Side-chain recognition between a nanobody and dihydroneopterin aldolase

The target is dihydroneopterin aldolase from Nitrosomonas.

Target sequence: MDIIFLEAFRIKTLIGIYPWEKKIPQTIELNLEIGLPSKHDYLTDQIEDTLDYAQIVERIRAMLAEQHFSLLETLTENIAQMILTEFQSPWVKVNAAKLDVLDGVRKLGITIERGKRGQPHFS

Starting nanobody, numbered sequentially along the chain: QVQLQESGGGLVQAGGSLRLSCAASGSIISSSNNGWYRQAPGKEREFVAAITYEDYINYADSVKGRFTISRDNAKNTVYLQMNSLKPEDTAVYYCAVRDLDGDSSLYWGQGTQVTVSS

Computed backbone of the complex, before any changes:
Amino acid sequence: MDIIFLEAFRIKTLIGIYPWEKKIPQTIELNLEIGLPSKHDYLTDQIEDTLDYAQIVERIRAMLAEQHFSLLETLTENIAQMILTEFQSPWVKVNAAKLDVLDGVRKLGITIERGKRGQPHFS
Amino acid sequence: QVQLQESGGGLVQAGGSLRLSCAASGSIISSSNNGWYRQAPGKEREFVAAITYEDYINYADSVKGRFTISRDNAKNTVYLQMNSLKPEDTAVYYCAVRDLDGDSSLYWGQGTQVTVSS
């Protein structure tokens, strides 16, 4: 399975359970791996032959502007399900982290994996 | 090869209801991500609703509370119940099935016209 990736996608959002976290936006960093179907013809050089990752970025921005999450687990689940449903991806891996929120801890985050990743056929 | 057949489109007055059906030729609905998309003239195809093989359901904001997606695994069919229809819902509606087994093939129906008159 071929993978499109988005690395170090930073966005400000309200995230967390503490009262101050509900009032002050924090920067989170997203790292996404998004599966493409195995039968893909890149030789046509057509945008419809791949996922529109610019639209995925804009949809994530819209989601996090409209909805505030308490848990990184819920934030990552919503991103994963949006990619699997709205963009019909067969598989996605989402990492989301808060940056520099604890003394001595550079990143605090979660990684989730959803859908089915195709396996090579061995014969 | 999976084939998808949509039905249930037509002409309806604003505020009315329609139920779309998407029947698959193989027993794949229970192991697939299933969705509905629509395309109005001169516009890009847009997401409407989906149900994953794990039963996660997602709707476009424009249809939340009015549309309901469901599936019947025994009948190998996906449904879209459309209530409180508006003229802006007028489009060709397409069923899509992402088969998550094997090569992750994406199947599309040929589309069914929905026209909502004012």
């Amino acid at each position: 399975m071929d993978i499109i990736f988005l690395e170090a996608f930073r966005i400000k959002t309200l995230i967390g359970i503490y009262p101050w976290e509900k009032k002050i936006p924090q920067t989170i960093e997203l790292n996404l791996e998004i599966g493409l179907p195995s039968k893909h013809d890149y030789l046509t050089d057509q945008i419809e032959d791949t996922l529109d990752y610019a639209q995925i970025v804009e949809r994530i921005r819209a989601m996090l502007a409209e909805q505030h999450f308490s848990l990184l687990e819920t934030l990552t689940e919503n991103i994963a399900q949006m990619i699997l449903t709205e963009f019909q991806s067969p598989w996605v891996k989402v990492n989301a982290a808060k940056l520099d929120v604890l003394d001595g801890v550079r990143k605090l985050g979660i990684t989730i994996e959803r859908g089915k990743r195709g396996q090579p056929h061995f014969s | 090869q999976v084939q998808l057949q949509e039905s249930g489109g037509g002409l309806v007055q604003a505020g009315g209801s329609l139920r779309l059906s998407c029947a698959a030729s193989g027993s794949i609905i229970s192991s697939s991500n299933n969705g509905w998309y629509r395309q109005a003239p001169g516009k890009e195809r847009e997401f409407v609703a989906a149900i994953t093989y794990e039963d996660y359901i997602n709707y476009a904001d424009s249809v939340k509370g009015r549309f309901t997606i469901s599936r019947d695994n025994a009948k190998n069919t996906v449904y879209l119940q459309m209530n409180s229809l508006k003229p802006e819902d007028t489009a060709v509606y397409y069923c899509a099935v992402r088969d998550l087994d094997g090569d992750s093939s994406l199947y599309w129906g040929q589309g069914t016209q929905v026209t909502v008159s004012s």

Every structure here is modelled, and every verdict on binding is a prediction drawn from it, not a measurement.

The first variant carries E54D in CDR2, which seems to help predicted binding. Neither glutamate nor aspartate keeps a lasting contact with the target, so the contacts do not explain why the shorter acid does better. Asp54 is carried forward in the running best.

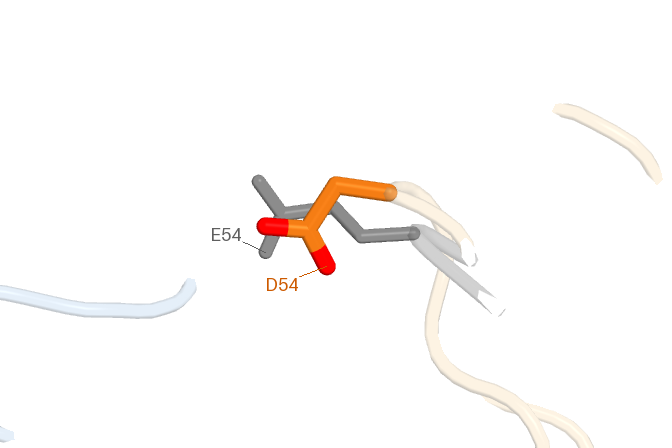
The E54D site, with no target residue near enough to draw; close-ups show old side chains in gray, new ones in orange and target residues in blue. The close-ups each come from a single predicted structure, whose polar contacts are dashed; the text goes by what most predictions agree on, which may be fewer bonds.

With L100W in CDR3, predicted affinity falls far below that of the running best. Leu100 lies against the target's Pro90 and Lys116, whereas the tryptophan variant cannot be placed reliably. The indole may be too bulky for a site that accommodates leucine.

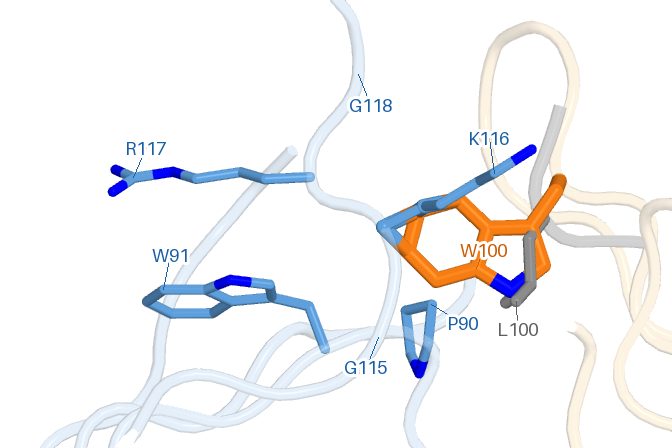
L100W with target residues Pro90, Trp91 and Gly115 to Gly118.

For S105R in CDR3, predicted affinity is essentially unaltered. Neither serine nor arginine engages the target steadily, which probably explains why the added length and charge matter so little. Ser105 stays.

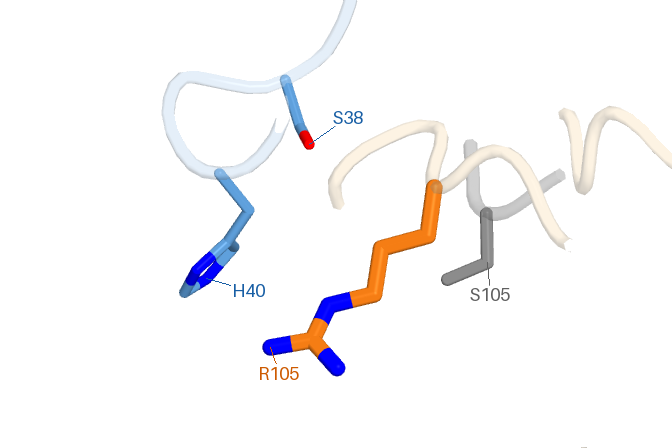
S105R with the target's Ser38 and His40.

Together, S32G and N34D in CDR1 leave the nanobody a stronger predicted binder. Neither position holds a contact before or after, but the binder's Tyr53 gains a hydrogen bond to the backbone of target Gly115. The effect may be indirect, through loop shape, and cannot be assigned to either substitution. Both join the running best.

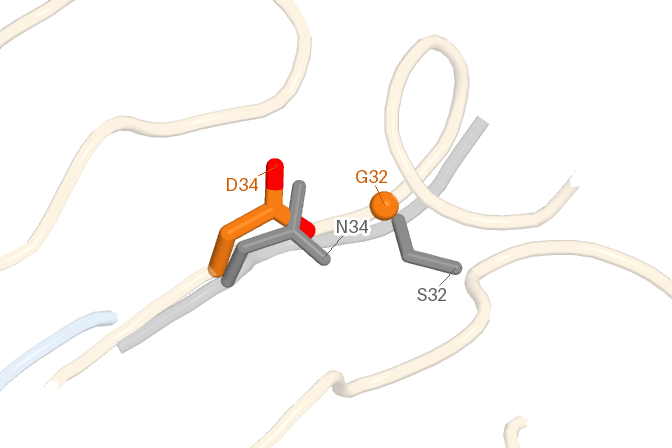
S32G and N34D, with no target residue near enough to draw.

For the variant carrying Y53W and N58L in CDR2, modelled association is strongly disfavored relative to the running best. Tyr53 rests against the target's Gly115 and Lys116 and hydrogen-bonds to the Gly115 backbone, while tryptophan only grazes that glycine. Leu58 meets target Met82 but gives up the hydrogen bond and packing that Asn58 has with target Thr85. Either loss could account for the result.

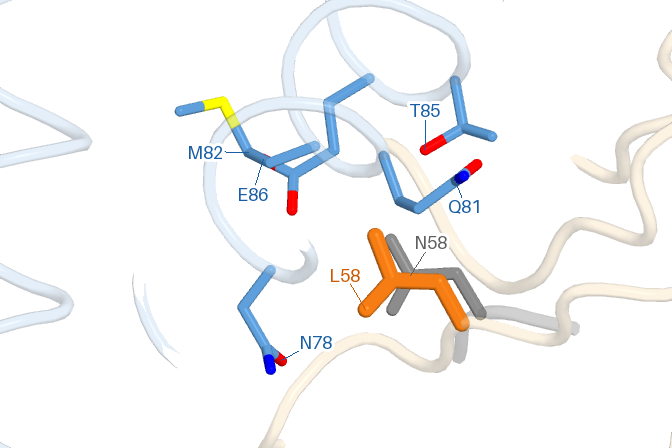
N58L with the target's Gln81, Met82, Thr85 and Glu86.

The pairing of D54S in CDR2 with D103F in CDR3 seems to hurt predicted binding badly. In the running best, Asp54 only brushes target Arg114, and the backbone of Asp103 hydrogen-bonds to target Ser38. The variant removes two negative charges, but it has no dependable bound arrangement from which to read a cause.

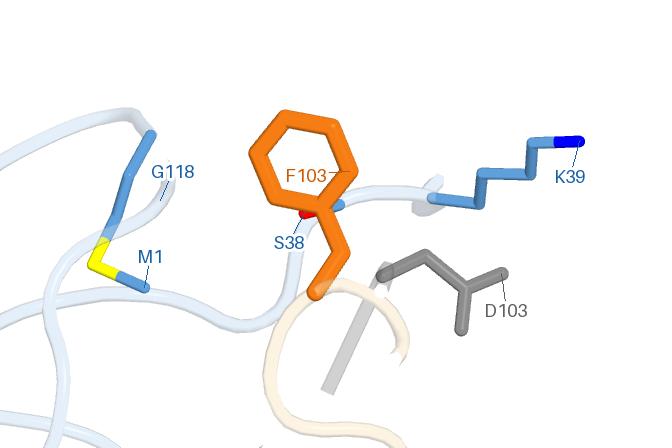
D103F, overlaid on the earlier design's pose, with the target's Met1, Ser38, Lys39 and Gly118.

With N33D in CDR1 and N58Y in CDR2, computed affinity is greatly diminished. Asn33 has only marginal contact with the target's Leu84 and Ser89, while Asn58 hydrogen-bonds to Thr85 on a target helix. The variant's placement is uncertain. A tyrosine probably cannot reproduce the small amide's bond, although the new charge at position 33 may also contribute.

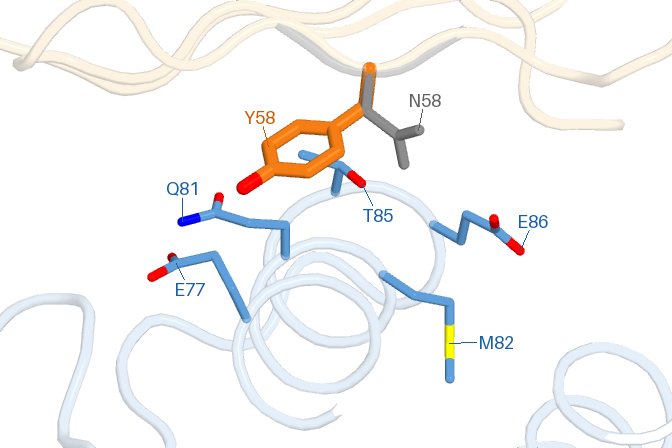
N58Y, overlaid on the earlier design's pose, with the target's Gln81, Met82, Thr85 and Glu86.

For R98Y with D103L, both in CDR3, expected affinity is severely compromised. Arg98 lies along the target's Pro37 and Pro90 and hydrogen-bonds to the backbone of its Gln88, and Asp103 supplies the main-chain link to target Ser38. The model gives no trustworthy position for the replacements, so their effects cannot be separated.

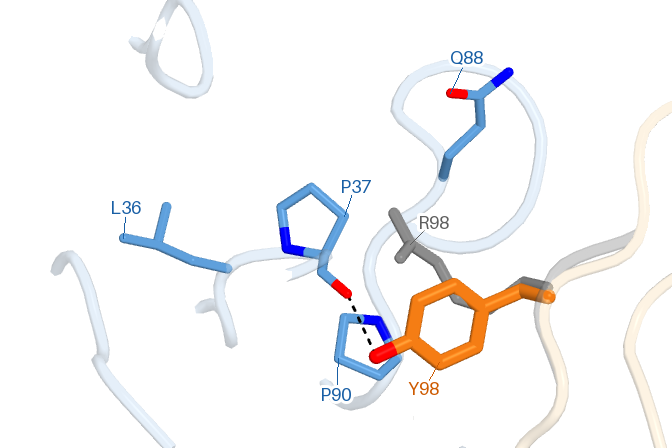
R98Y with the target's Leu36, Pro37, Gln88 and Pro90.

Y53R in CDR2 and L106I in CDR3 leave the nanobody a far weaker predicted binder. Tyr53 ordinarily covers the target's Gly115 and Lys116, and Leu106 its Gln88, but the variant settles into no reliable complex. An arginine beside that lysine could be repelled, though this pair alone cannot show which substitution is costly.

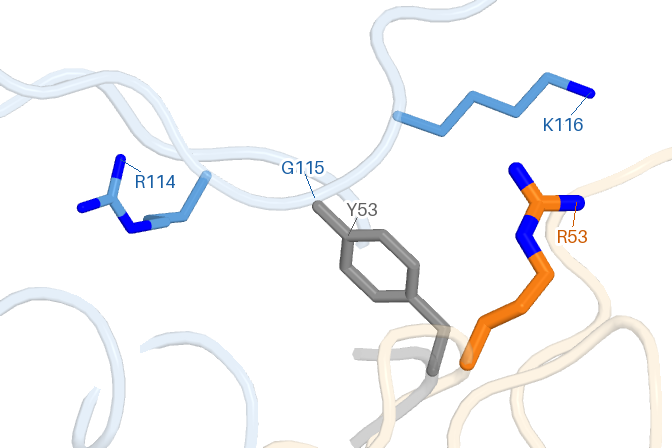
Y53R with the target's Arg114, Gly115 and Lys116.

Combining D54N in CDR2 with L100A in CDR3 appears to do great harm to predicted binding. The bound geometry is again uncertain. Alanine is probably too short to replace leucine against the target's Pro90 and Lys116, and neutralizing Asp54 near target Arg114 may add to the cost.

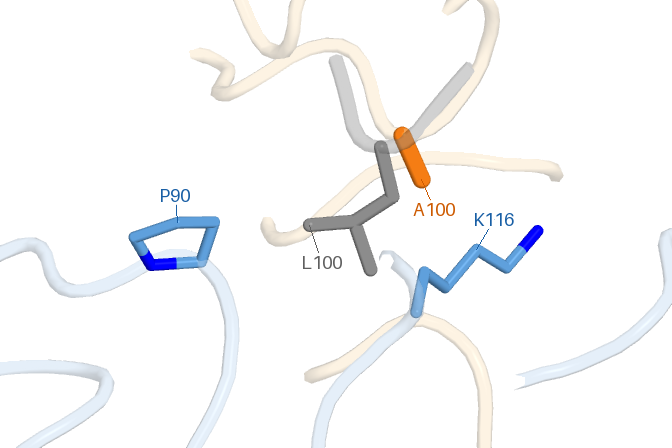
L100A with the target's Pro90 and Lys116.

With D54Y in CDR2 and D103Y in CDR3, modelled affinity drops sharply versus the running best. Large rings replace the small acids near the target's Arg114 and Ser38, and no convincing complex emerges. This echoes the earlier replacement of the same two aspartates, without revealing which matters more.

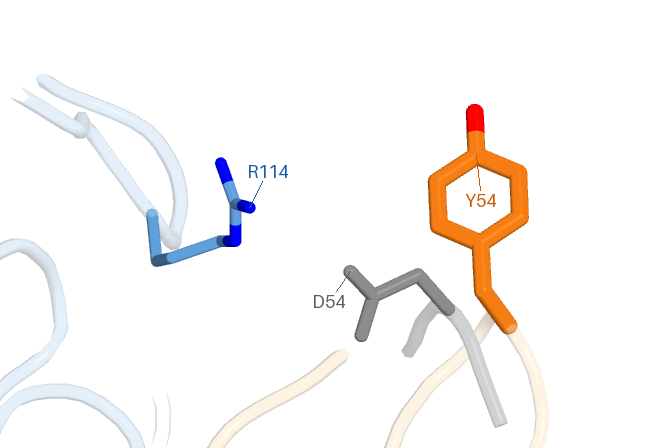
D54Y, overlaid on the earlier design's pose, with target Arg114.

For L106I alone, predicted affinity is heavily compromised. Leucine and isoleucine both sit against target Gln88, so the contacts offer no explanation. Branching closer to the backbone may disturb the shape of CDR3. This substitution could by itself account for the earlier result with Y53R, which leaves the arginine's effect unknown.

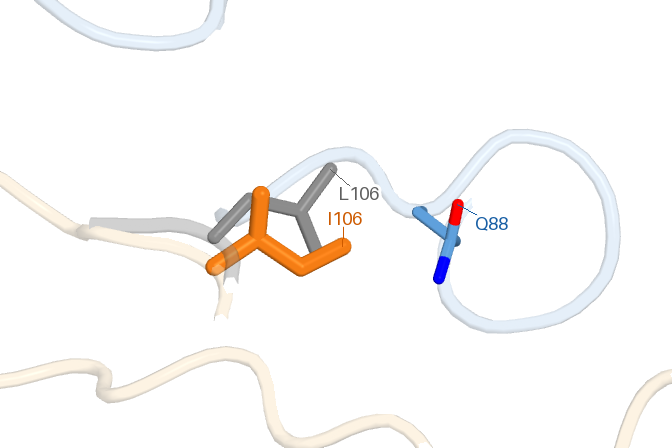
L106I with target Gln88.

A50G and Y53T, both in CDR2, make the nanobody a much weaker binder in the prediction. The methyl group of Ala50 fits against target Thr85, which glycine scarcely reaches. Threonine keeps none of the steady contacts that Tyr53 makes with the target's Gly115 and Lys116. Both substitutions shrink a contacting side chain, so lost packing is a likely cause.

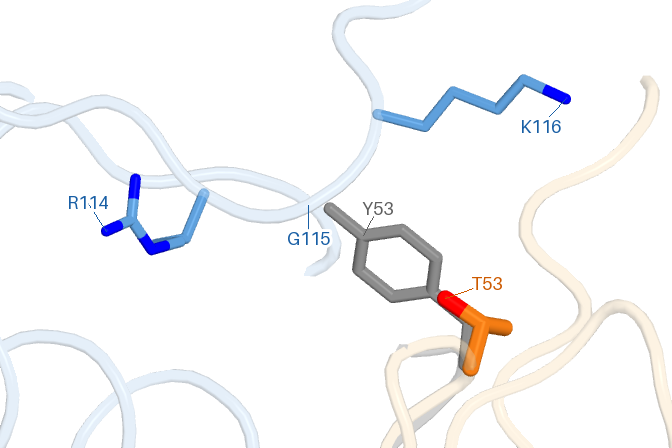
Y53T with the target's Arg114, Gly115 and Lys116.

For the variant carrying R98L and S104F in CDR3, predicted association is favored over the running best. Leu98 gives up the arginine's contact with target Pro37 and its hydrogen bond to the Gln88 backbone, and lies against the target's Ser89 and Pro90. Where Ser104 meets only target Pro90, Phe104 also reaches Met1, Lys116, Arg117 and Gly118, and forms a hydrogen bond between its backbone and that of target Ser38.

Broader nonpolar packing around the proline plausibly outweighs the lost hydrogen bonds, which include the one from binder Tyr53 to target Gly115. Neither substitution is tested alone, and both enter the running best.

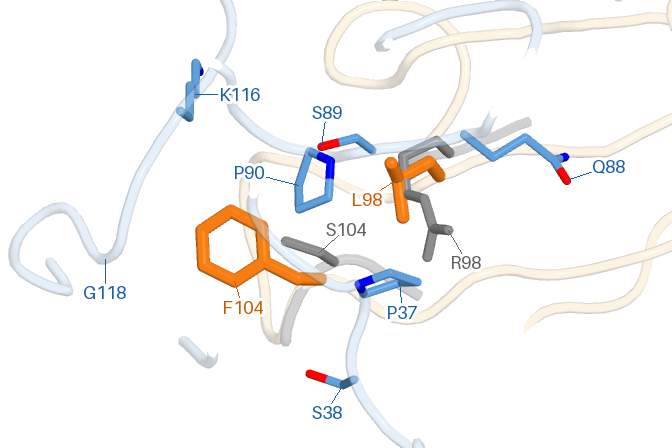
R98L and S104F with target residues including Pro37, Ser38, Ser89, Pro90 and Lys116.

Y56K in CDR2 with F104T in CDR3 seems to hurt predicted binding. Lys56 keeps the tyrosine's contact with target Gln81 and adds a salt bridge to Glu77, but comes close to the like charge of target Arg114. Thr104 retains the target's Met1, Pro90 and Ser38, adding a hydrogen bond to the last, while losing Lys116 through Gly118.

Elsewhere, the binder's Tyr53 regains its bond to target Gly115, Asn58 switches its hydrogen bond from target Thr85 to Gln81, and Asp101 loses its salt bridge to target Lys116. The new polar contacts apparently do not repay the losses, and the running best stands.

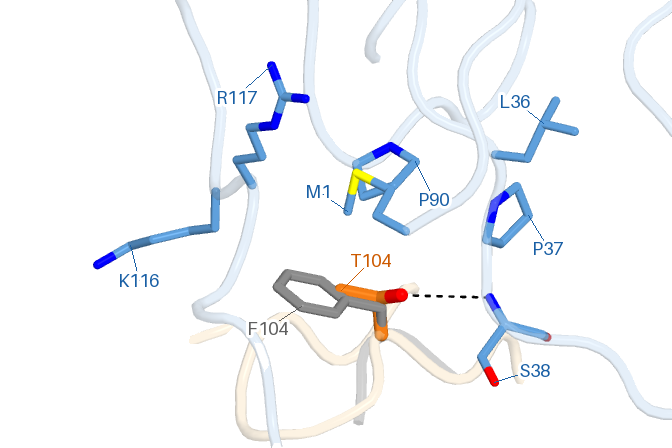
F104T with target residues including Met1, Ser38, Pro90, Lys116 and Arg117.

With L100H and S105Q in CDR3, expected affinity is diminished. Histidine meets the target's Pro90 and Lys116 as leucine does, and glutamine, like serine, only skims target Ser38. The unchanged partners do not explain the decline. Since position 105 tolerates arginine in an earlier variant, suspicion falls on the more polar ring at position 100.

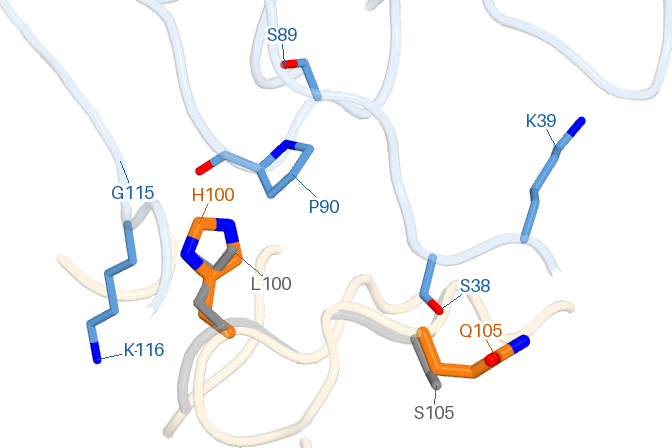
L100H and S105Q with target residues including Ser38, Lys39, Pro90 and Lys116.

Y53M in CDR2 and L98Y in CDR3 leave the nanobody a far weaker predicted binder. Methionine loses the tyrosine's hold on the target's Gly115 and Lys116. Tyr98 keeps target Pro90, trades Ser89 for Pro37 and Gln88, and hydrogen-bonds to the Ser38 backbone. The binder's Asp103 loses its bond to that serine, and Phe104 now bonds to it in a different way. Either the vacated CDR2 contact or the rearranged CDR3 could be responsible, and neither substitution is kept.

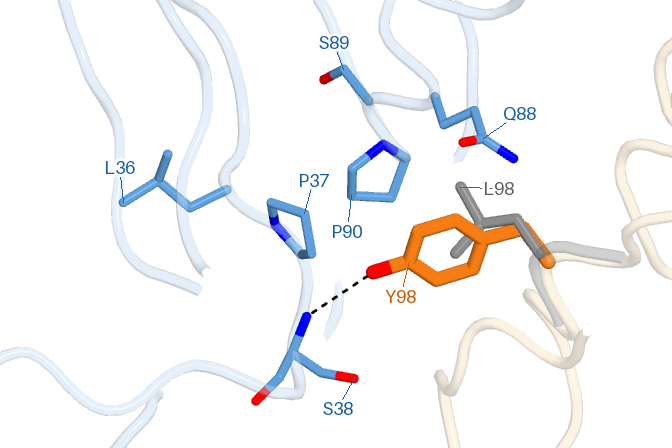
L98Y with target residues including Pro37, Ser38, Gln88 and Pro90.

The best design overall carries S32G, N34D, E54D, R98L and S104F. It is predicted to bind far better than the starting nanobody, and its interface is modelled with confidence.

Final sequence: QVQLQESGGGLVQAGGSLRLSCAASGSIISSGNDGWYRQAPGKEREFVAAITYDDYINYADSVKGRFTISRDNAKNTVYLQMNSLKPEDTAVYYCAVLDLDGDFSLYWGQGTQVTVSS

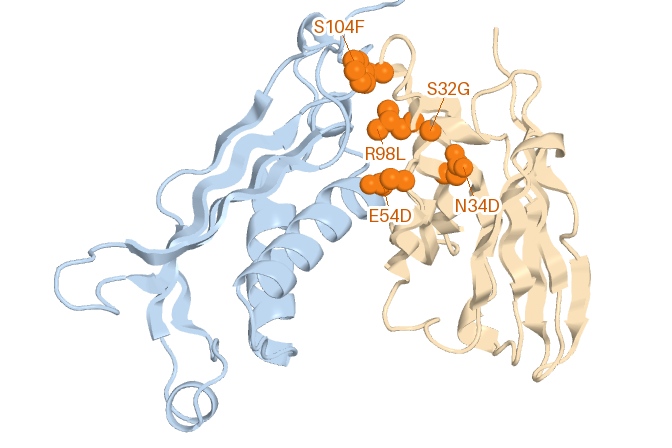
The whole final complex, with the target in pale blue, the binder in pale orange and side chains that differ from the start as orange spheres.

Against this target, the predictions favor a binder that surrounds Pro90 with nonpolar CDR3 side chains: leucines at 98 and 100, and a phenylalanine at 104 that extends to the target's Met1 and its Lys116 to Gly118 loop. Around this cluster, binder Asp101 pairs with target Lys116, and the main chain at 103 and 104 bonds to target Ser38. The binder's Tyr37, Phe47, Ala50 and Asn58 hold the helical Thr85 through packing and hydrogen bonds, with Tyr56 on nearby Gln81. Binder Tyr37, Leu106 and Trp108 gather around target Gln88, and Tyr53 covers target Gly115 and Lys116. Aspartate at 54 and the Gly32 and Asp34 pair are also favored, despite little or no direct contact.

The clearest things to avoid are tryptophan at 100 and isoleucine at 106, each very costly on its own in the predictions. Replacing Tyr53, Asn58 or Asp103, or placing tyrosine at 98, is disfavored whenever it is tried, although that evidence comes only from paired substitutions.